Engineer: The target is the phycobilisome degradation protein NblA from Cyanophyceae: MMTPQVSAPQLSIEQIVLEIFSTRRITRTDRRRLMSMLLAKDFLSSEEQNSINRMFESLRQGAIRVVD

The starting antibody Fv, numbered sequentially along each chain, is: VH: EVQLQQSGPELVKPGASVKISCKASGYTSKRFYMHWVKQSHGKSLEWVGYTKTADGETGYNQKFKSKATLTLDNSSRTAYMELRSLTSEDSAVYYCVRLLSVPGSIAVFYWGQGTTLTVSS VL: DIKMTQSPSSMYASLGERVTITCKASQGIDMFLSWFQQKPGKSPKTLIYRTLLSMDGVPSRFSGSGSGQDYSLTISSLEYEDMGIYYCLQDYGDVITFGAGTKLELK

Analyst: All structures and outcomes here come from computation, not from experiment.

Engineer: What does heavy-chain Ser101Tyr do in the first round?

Analyst: It is predicted to be harmless but no improvement, so the parent sequence stays. This CDR-H3 serine has no consistent contact with the target, and the tyrosine variant cannot be placed reliably enough to say whether the ring finds one.

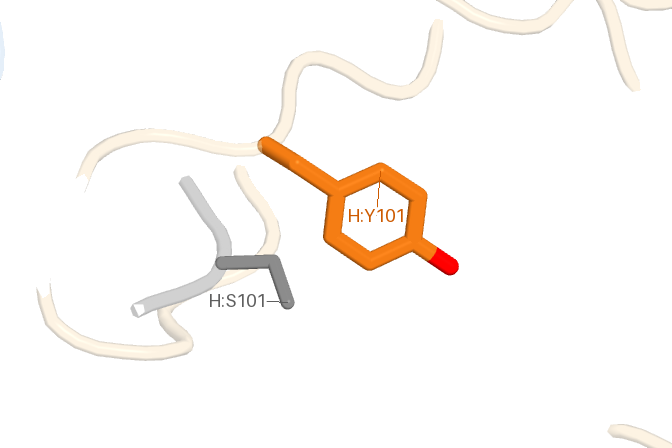
Heavy-chain Ser101Tyr, with the old side chain gray and the new one orange; target residues, blue in other close-ups, are too distant to appear. Dashes in these pictures mark polar contacts in a single prediction; the description keeps to bonds found in a majority of the models.

Engineer: And heavy-chain Arg31Met, in CDR-H1?

Analyst: That swap is computed to be neutral and is not kept. The arginine hydrogen-bonds to the backbone of target Leu38, while methionine finds no steady partner. New contacts may compensate: heavy-chain Lys30 bonds to the backbone of target Lys41, and light-chain Met31 meets target Phe56.

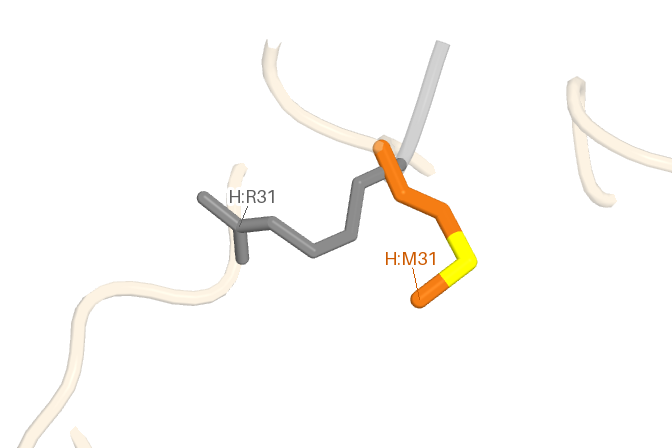
Heavy-chain Arg31Met, with the old binder overlaid on the new pose and no target residue near enough to show.

Engineer: What about heavy-chain Val108Trp + light-chain Leu52Met?

Analyst: The pair is predicted to be harmful and is dropped. In the parent sequence, the CDR-H3 valine rests against target Met35 and the CDR-L2 leucine against target Val66. Tryptophan may be too bulky there, but the variant's placement is uncertain and neither swap can be singled out.

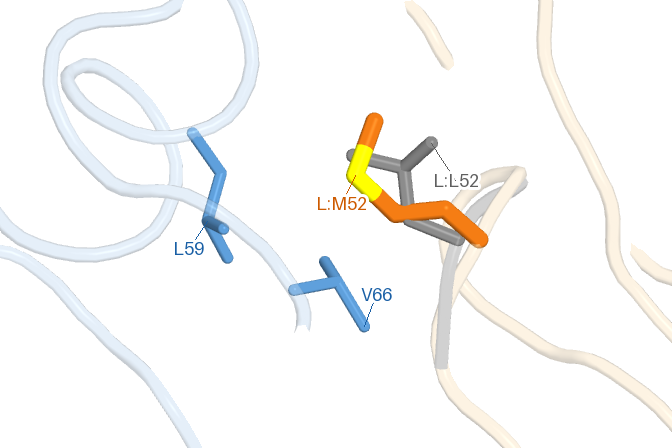
Light-chain Leu52Met beside target Leu59 and Val66.

Engineer: How does light-chain Asp56Glu fare?

Analyst: It is computed to be neutral, leaving the parent sequence in place. Both acidic side chains only graze target Arg32 from CDR-L2, so the extra length appears to add nothing.

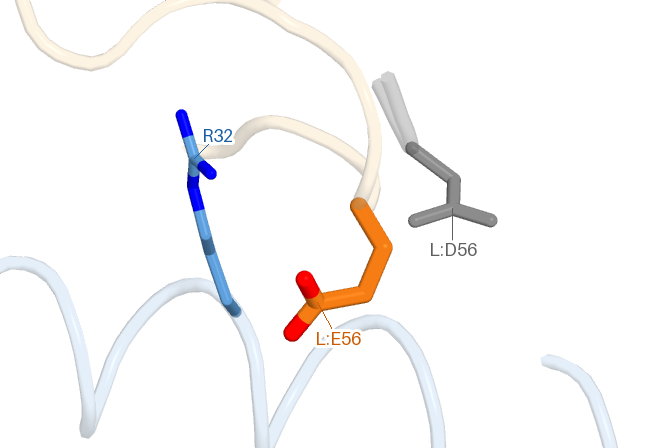
Light-chain Asp56Glu near target Arg32, with the old binder overlaid on the new pose.

Engineer: What comes of heavy-chain Leu100Phe + light-chain Ser54Thr?

Analyst: Together they are predicted to be harmless, with no gain to carry forward. The CDR-H3 leucine contacts target Leu38, and the CDR-L2 serine hydrogen-bonds to target Arg31. Without a dependable model of the variant, two silent swaps cannot be told from two that cancel.

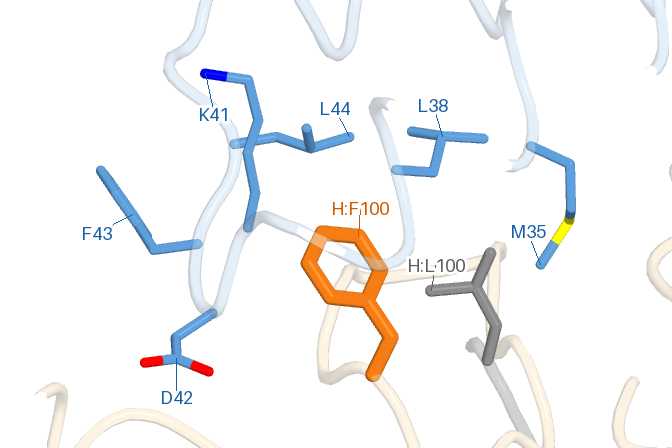
Heavy-chain Leu100Phe with target residues including Met35, Leu38 and Leu44.

Engineer: And heavy-chain Ser105Thr?

Analyst: It is computed to be strongly favorable and enters the parent sequence. Serine has no stable contact from this CDR-H3 position, whereas threonine sits against target Ile52 and Phe56. Its added methyl group plausibly suits that hydrophobic face of the helix. Elsewhere, heavy-chain Tyr27 gains contact with target Ala40 and light-chain Asp56 with target Arg32, so a wider settling of the interface may contribute.

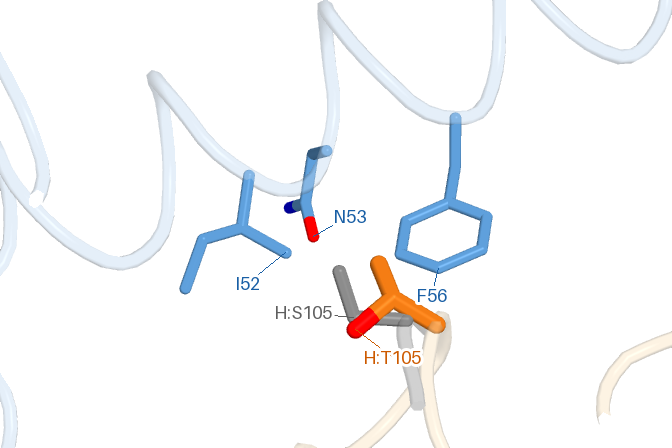
Heavy-chain Ser105Thr beside target Ile52, Asn53 and Phe56.

Engineer: What happens with heavy-chain Val102Thr + light-chain Arg50Gly?

Analyst: This round is predicted to be very harmful, and both swaps are discarded. The CDR-H3 valine lies against target Leu38 and Leu44, and the CDR-L2 arginine against target Phe56. Threonine puts a hydroxyl among leucines, while glycine removes a whole side chain from the aromatic ring. Either could be costly, though the new arrangement is unresolved.

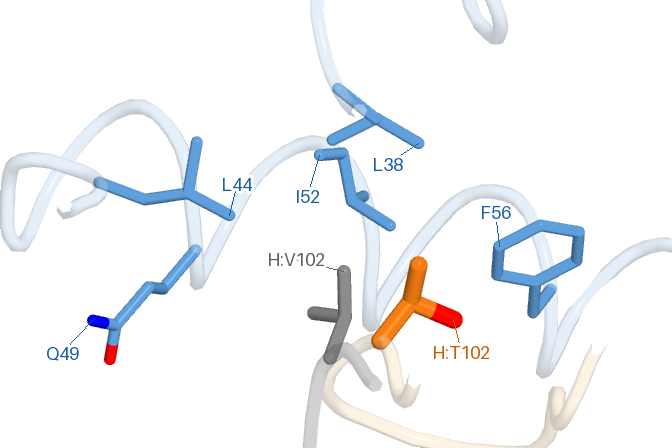
Heavy-chain Val102Thr among target Leu38, Leu44, Gln49, Ile52 and Phe56.

Engineer: What about heavy-chain Leu100Phe + Thr105Ala?

Analyst: The combination is predicted to be helpful and becomes the parent sequence. Leucine contacts target Leu38 and Leu39; phenylalanine keeps both and reaches target Met35 too. Alanine retains target Phe56 but gives up Ile52. Heavy-chain Ile106 also gains target Met35, and light-chain Leu53 gains target Val66. The ring may cover the hydrophobic patch more fully, but it cannot take sole credit, especially as its earlier pairing was neutral.

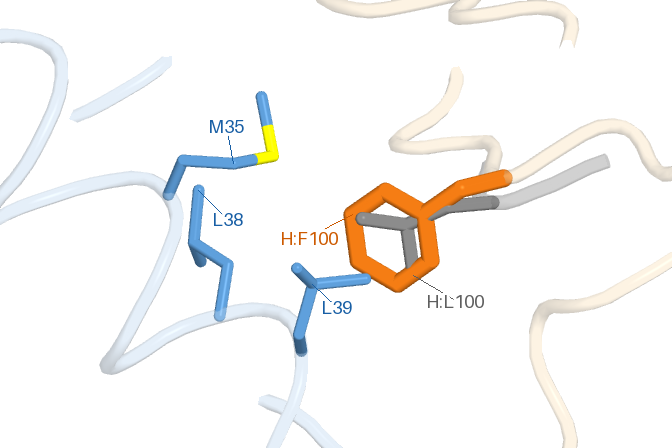
Heavy-chain Leu100Phe beside target Met35, Leu38 and Leu39.

Engineer: How about heavy-chain Arg31Leu + Ala105Ser?

Analyst: That is computed to be neutral, so neither is adopted. The arginine bonds to the backbones of target Leu38 and Lys41 and lies along Lys41 and Leu44; leucine keeps only the Leu44 contact. Serine, however, retains target Phe56, adds Ile52 and hydrogen-bonds to Asn53, while heavy-chain Val102 and Ile106 also reach target Ile52. Gains in one loop may offset losses in the other.

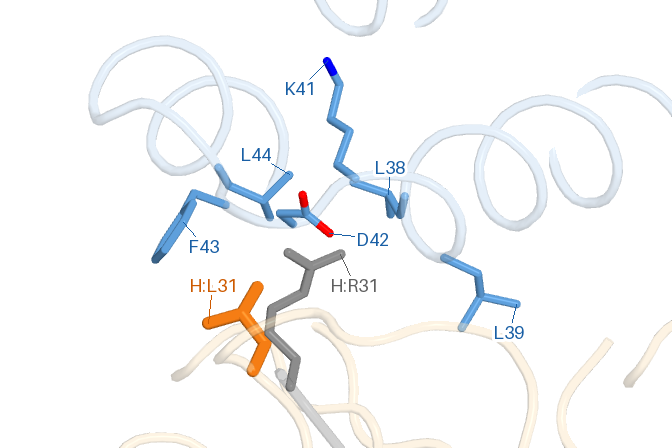
Heavy-chain Arg31Leu with target Leu38, Leu39 and Lys41 through Leu44.

Engineer: And heavy-chain Ile106Leu?

Analyst: It is computed to be strongly unfavorable, and isoleucine stays. From CDR-H3, isoleucine spans target Met35 and Phe56. Leucine leaves both for target Leu38, and light-chain Asp56 loses its contact with target Arg32. The two side chains are equal in size and similarly hydrophobic, which suggests that the position of the branch matters.

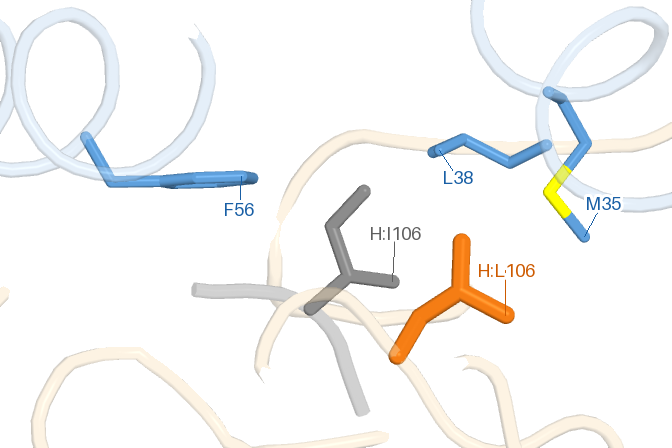
Heavy-chain Ile106Leu among target Met35, Leu38 and Phe56.

Engineer: What does heavy-chain Ser29Phe + Ala105Ser do?

Analyst: The pair is predicted to be very harmful and is set aside. In the parent sequence, the CDR-H1 serine hydrogen-bonds to the backbone of target Lys41, and the alanine touches target Phe56. The variant has no trustworthy placement. Phenylalanine is the likelier cause, since its side chain cannot make that bond and serine at heavy-chain 105 was tolerated in another pairing, but that is an inference.

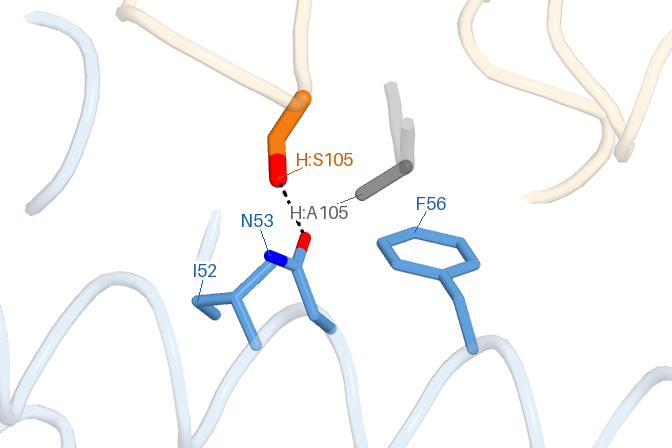
Heavy-chain Ala105Ser beside target Ile52, Asn53 and Phe56.

Engineer: And heavy-chain Pro103Leu + light-chain Leu52Tyr?

Analyst: These are computed to be highly unfavorable and are not retained. The CDR-H3 proline bonds through its backbone to target Gln49, and the light-chain leucine now rests on target Leu59. An altered loop shape or crowding by tyrosine could be responsible, but the modelled complex is too uncertain to decide.

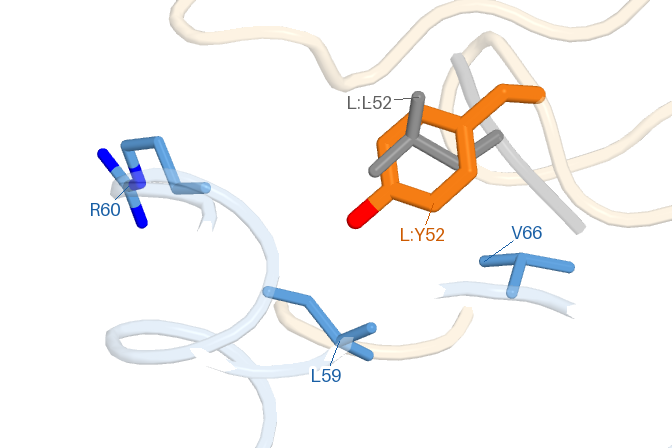
Light-chain Leu52Tyr near target Leu59, Arg60 and Val66.

Engineer: How does heavy-chain Ser29Ile + Lys30Val turn out?

Analyst: It is predicted to be very harmful, so the parent sequence stands. The lysine only brushes target Asp42, but the serine supplies the hydrogen bond to the target Lys41 backbone. The new contacts cannot be assigned. Both rounds that remove this hydroxyl fare badly, hinting that it matters, although each includes another swap.

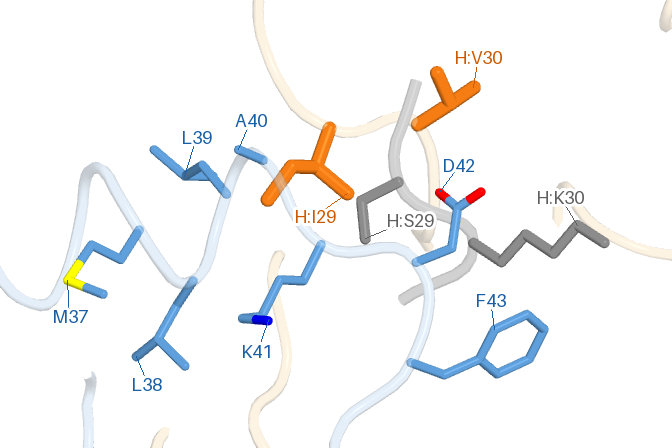
Heavy-chain Ser29Ile + Lys30Val overlaid on the parent sequence's pose, beside target Met37 through Phe43.

Engineer: What about heavy-chain Arg31Asn?

Analyst: The swap is computed to be unfavorable and is left behind. Arginine's bonds to the backbones of target Leu38 and Lys41 disappear, and asparagine only skims the target loop from Lys41 to Leu44. It seems too short and polar to replace them with the nonpolar contact that leucine offers.

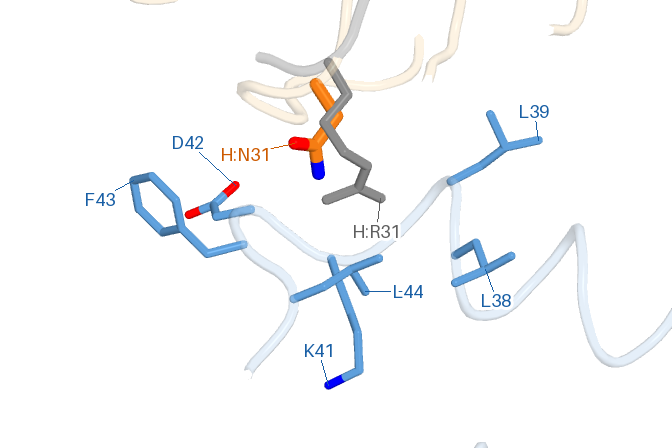
Heavy-chain Arg31Asn with target Leu38, Leu39 and Lys41 through Leu44.

Engineer: And heavy-chain Arg31Met + Pro103Arg?

Analyst: This pair is predicted to be helpful, and both join the parent sequence. Methionine trades arginine's hydrogen bonds for contact along target Lys41, Asp42, Phe43 and Leu44, as a flexible nonpolar chain can. The new arginine preserves proline's backbone bond to target Gln49, and heavy-chain Val102 gains target Ile52. Methionine alone was neutral in the starting design, so the benefit may depend on its partner or on the swaps adopted since.

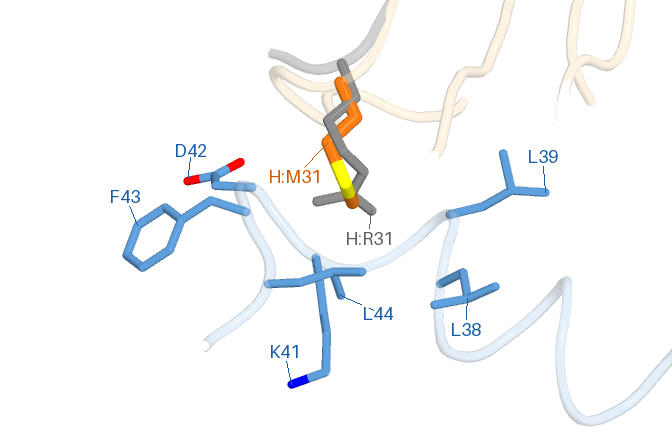
Heavy-chain Arg31Met with target Leu38, Leu39 and Lys41 through Leu44.

Engineer: What comes of heavy-chain Val102Ala + Tyr110Phe?

Analyst: The result is computed to be strongly unfavorable, and neither is kept. Valine touches target Leu44 and Ile52, but alanine reaches only Leu44. Phenylalanine engages target Leu39 more fully than tyrosine, while heavy-chain Ile106 and Val108 gain target Ile52 and Met35, respectively. Against that, heavy-chain Lys30 and Arg103 lose their backbone bonds to target Asp42 and Gln49, and heavy-chain Phe100 loses target Met35. Shrinking the valine may unsettle the interface, though its effect is not isolated.

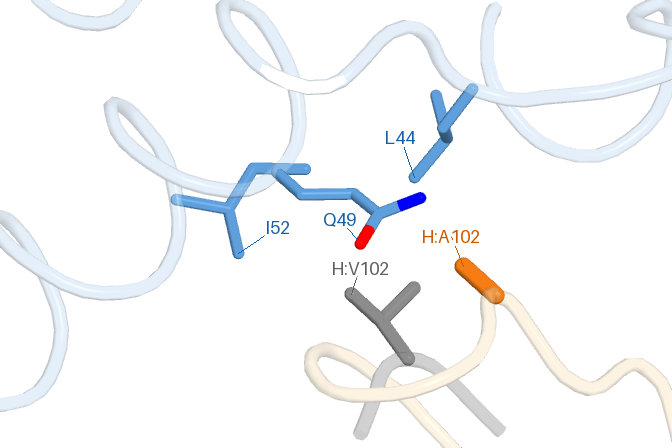
Heavy-chain Val102Ala beside target Leu44, Gln49 and Ile52.

Engineer: How about heavy-chain Lys30His + Phe100Trp?

Analyst: They are predicted to be very harmful and are dropped. The lysine lies against target Asp42 and shares a backbone hydrogen bond with it, while the phenylalanine covers target Met35, Leu38 and Leu39. Tryptophan might overfill a site that accepts leucine and phenylalanine, or histidine might disturb CDR-H1. No reliable structure distinguishes these explanations.

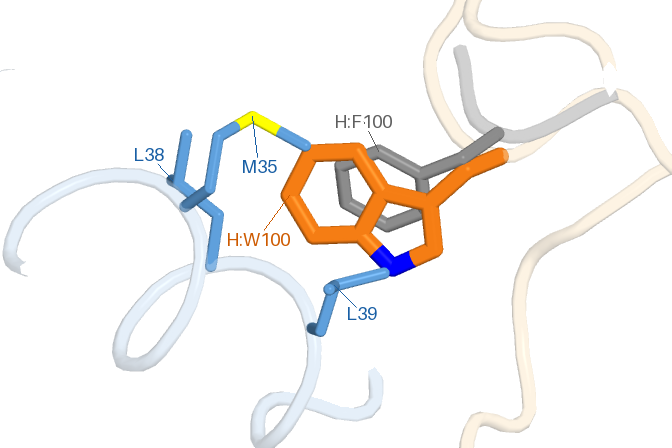
Heavy-chain Phe100Trp overlaid on the parent sequence's pose, beside target Met35, Leu38 and Leu39.

Engineer: And light-chain Asp30Ser + Ser54Gly?

Analyst: This round is predicted to be harmless, without displacing the parent sequence. The CDR-L1 aspartate's salt bridge to target Arg60 fades to a glancing contact. Glycine loses serine's hydrogen bonds to target Arg28 and Arg31 and merely grazes the latter, while light-chain Ser60 gains contact with target Asp68. Those polar links seem dispensable, perhaps because water can replace them.

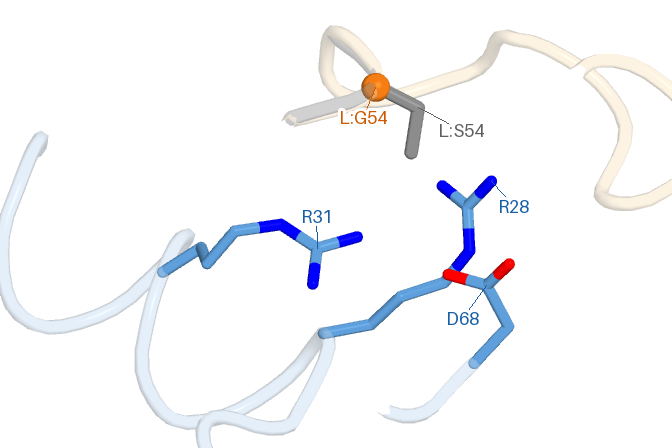
Light-chain Ser54Gly near target Arg28, Arg31 and Asp68.

Engineer: Which design is best overall?

Analyst: The one carrying heavy-chain Arg31Met + Leu100Phe + Pro103Arg + Ser105Ala, with the light chain unchanged. It is computed to be far more favorable than the start, and its interface is modelled with confidence: VH: EVQLQQSGPELVKPGASVKISCKASGYTSKMFYMHWVKQSHGKSLEWVGYTKTADGETGYNQKFKSKATLTLDNSSRTAYMELRSLTSEDSAVYYCVRLFSVRGAIAVFYWGQGTTLTVSS VL: DIKMTQSPSSMYASLGERVTITCKASQGIDMFLSWFQQKPGKSPKTLIYRTLLSMDGVPSRFSGSGSGQDYSLTISSLEYEDMGIYYCLQDYGDVITFGAGTKLELK

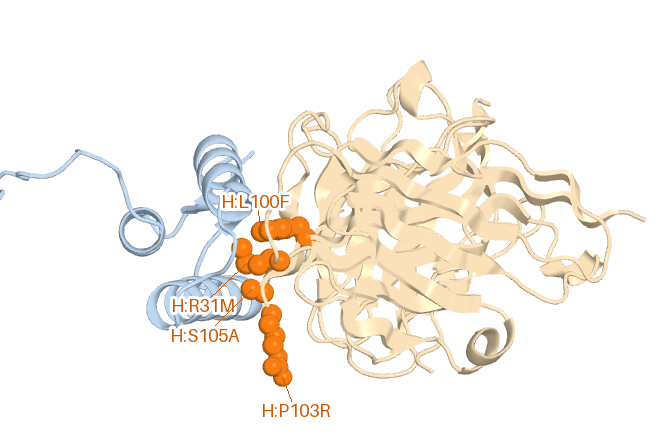
The whole final complex, with the target pale blue, the binder pale orange and the side chains that differ from the start as orange spheres.

Engineer: So what does this target want from a binder?

Analyst: The predictions favor a closely fitted, hydrophobic CDR-H3. That means heavy-chain Phe100 over target Met35, Leu38 and Leu39, heavy-chain Val102 against target Leu44 and Ile52, and heavy-chain Ile106 between target Met35 and Phe56. Heavy-chain 105 suits a small residue touching target Phe56: threonine gives the only gain traced to a single swap, and alanine serves alongside heavy-chain Phe100.

Along the target loop from Lys41 to Leu44, they favor hydrogen bonds to its backbone from heavy-chain Ser29 and Lys30, and a side chain with nonpolar reach, such as methionine, at heavy-chain 31. Heavy-chain 103 bonds to target Gln49 through its backbone as either proline or arginine. Light-chain Arg50, Leu52 and Leu53 cover target Phe56 and Val66, while the light-chain polar contacts with target arginines appear more forgiving.

The predictions argue against leucine at heavy-chain 106 and asparagine at heavy-chain 31. Less directly, from paired swaps, they discourage tryptophan at heavy-chain 100 or 108, a smaller or more polar residue at heavy-chain 102, hydrophobic replacements for heavy-chain Ser29, and giving up light-chain Arg50 or Leu52.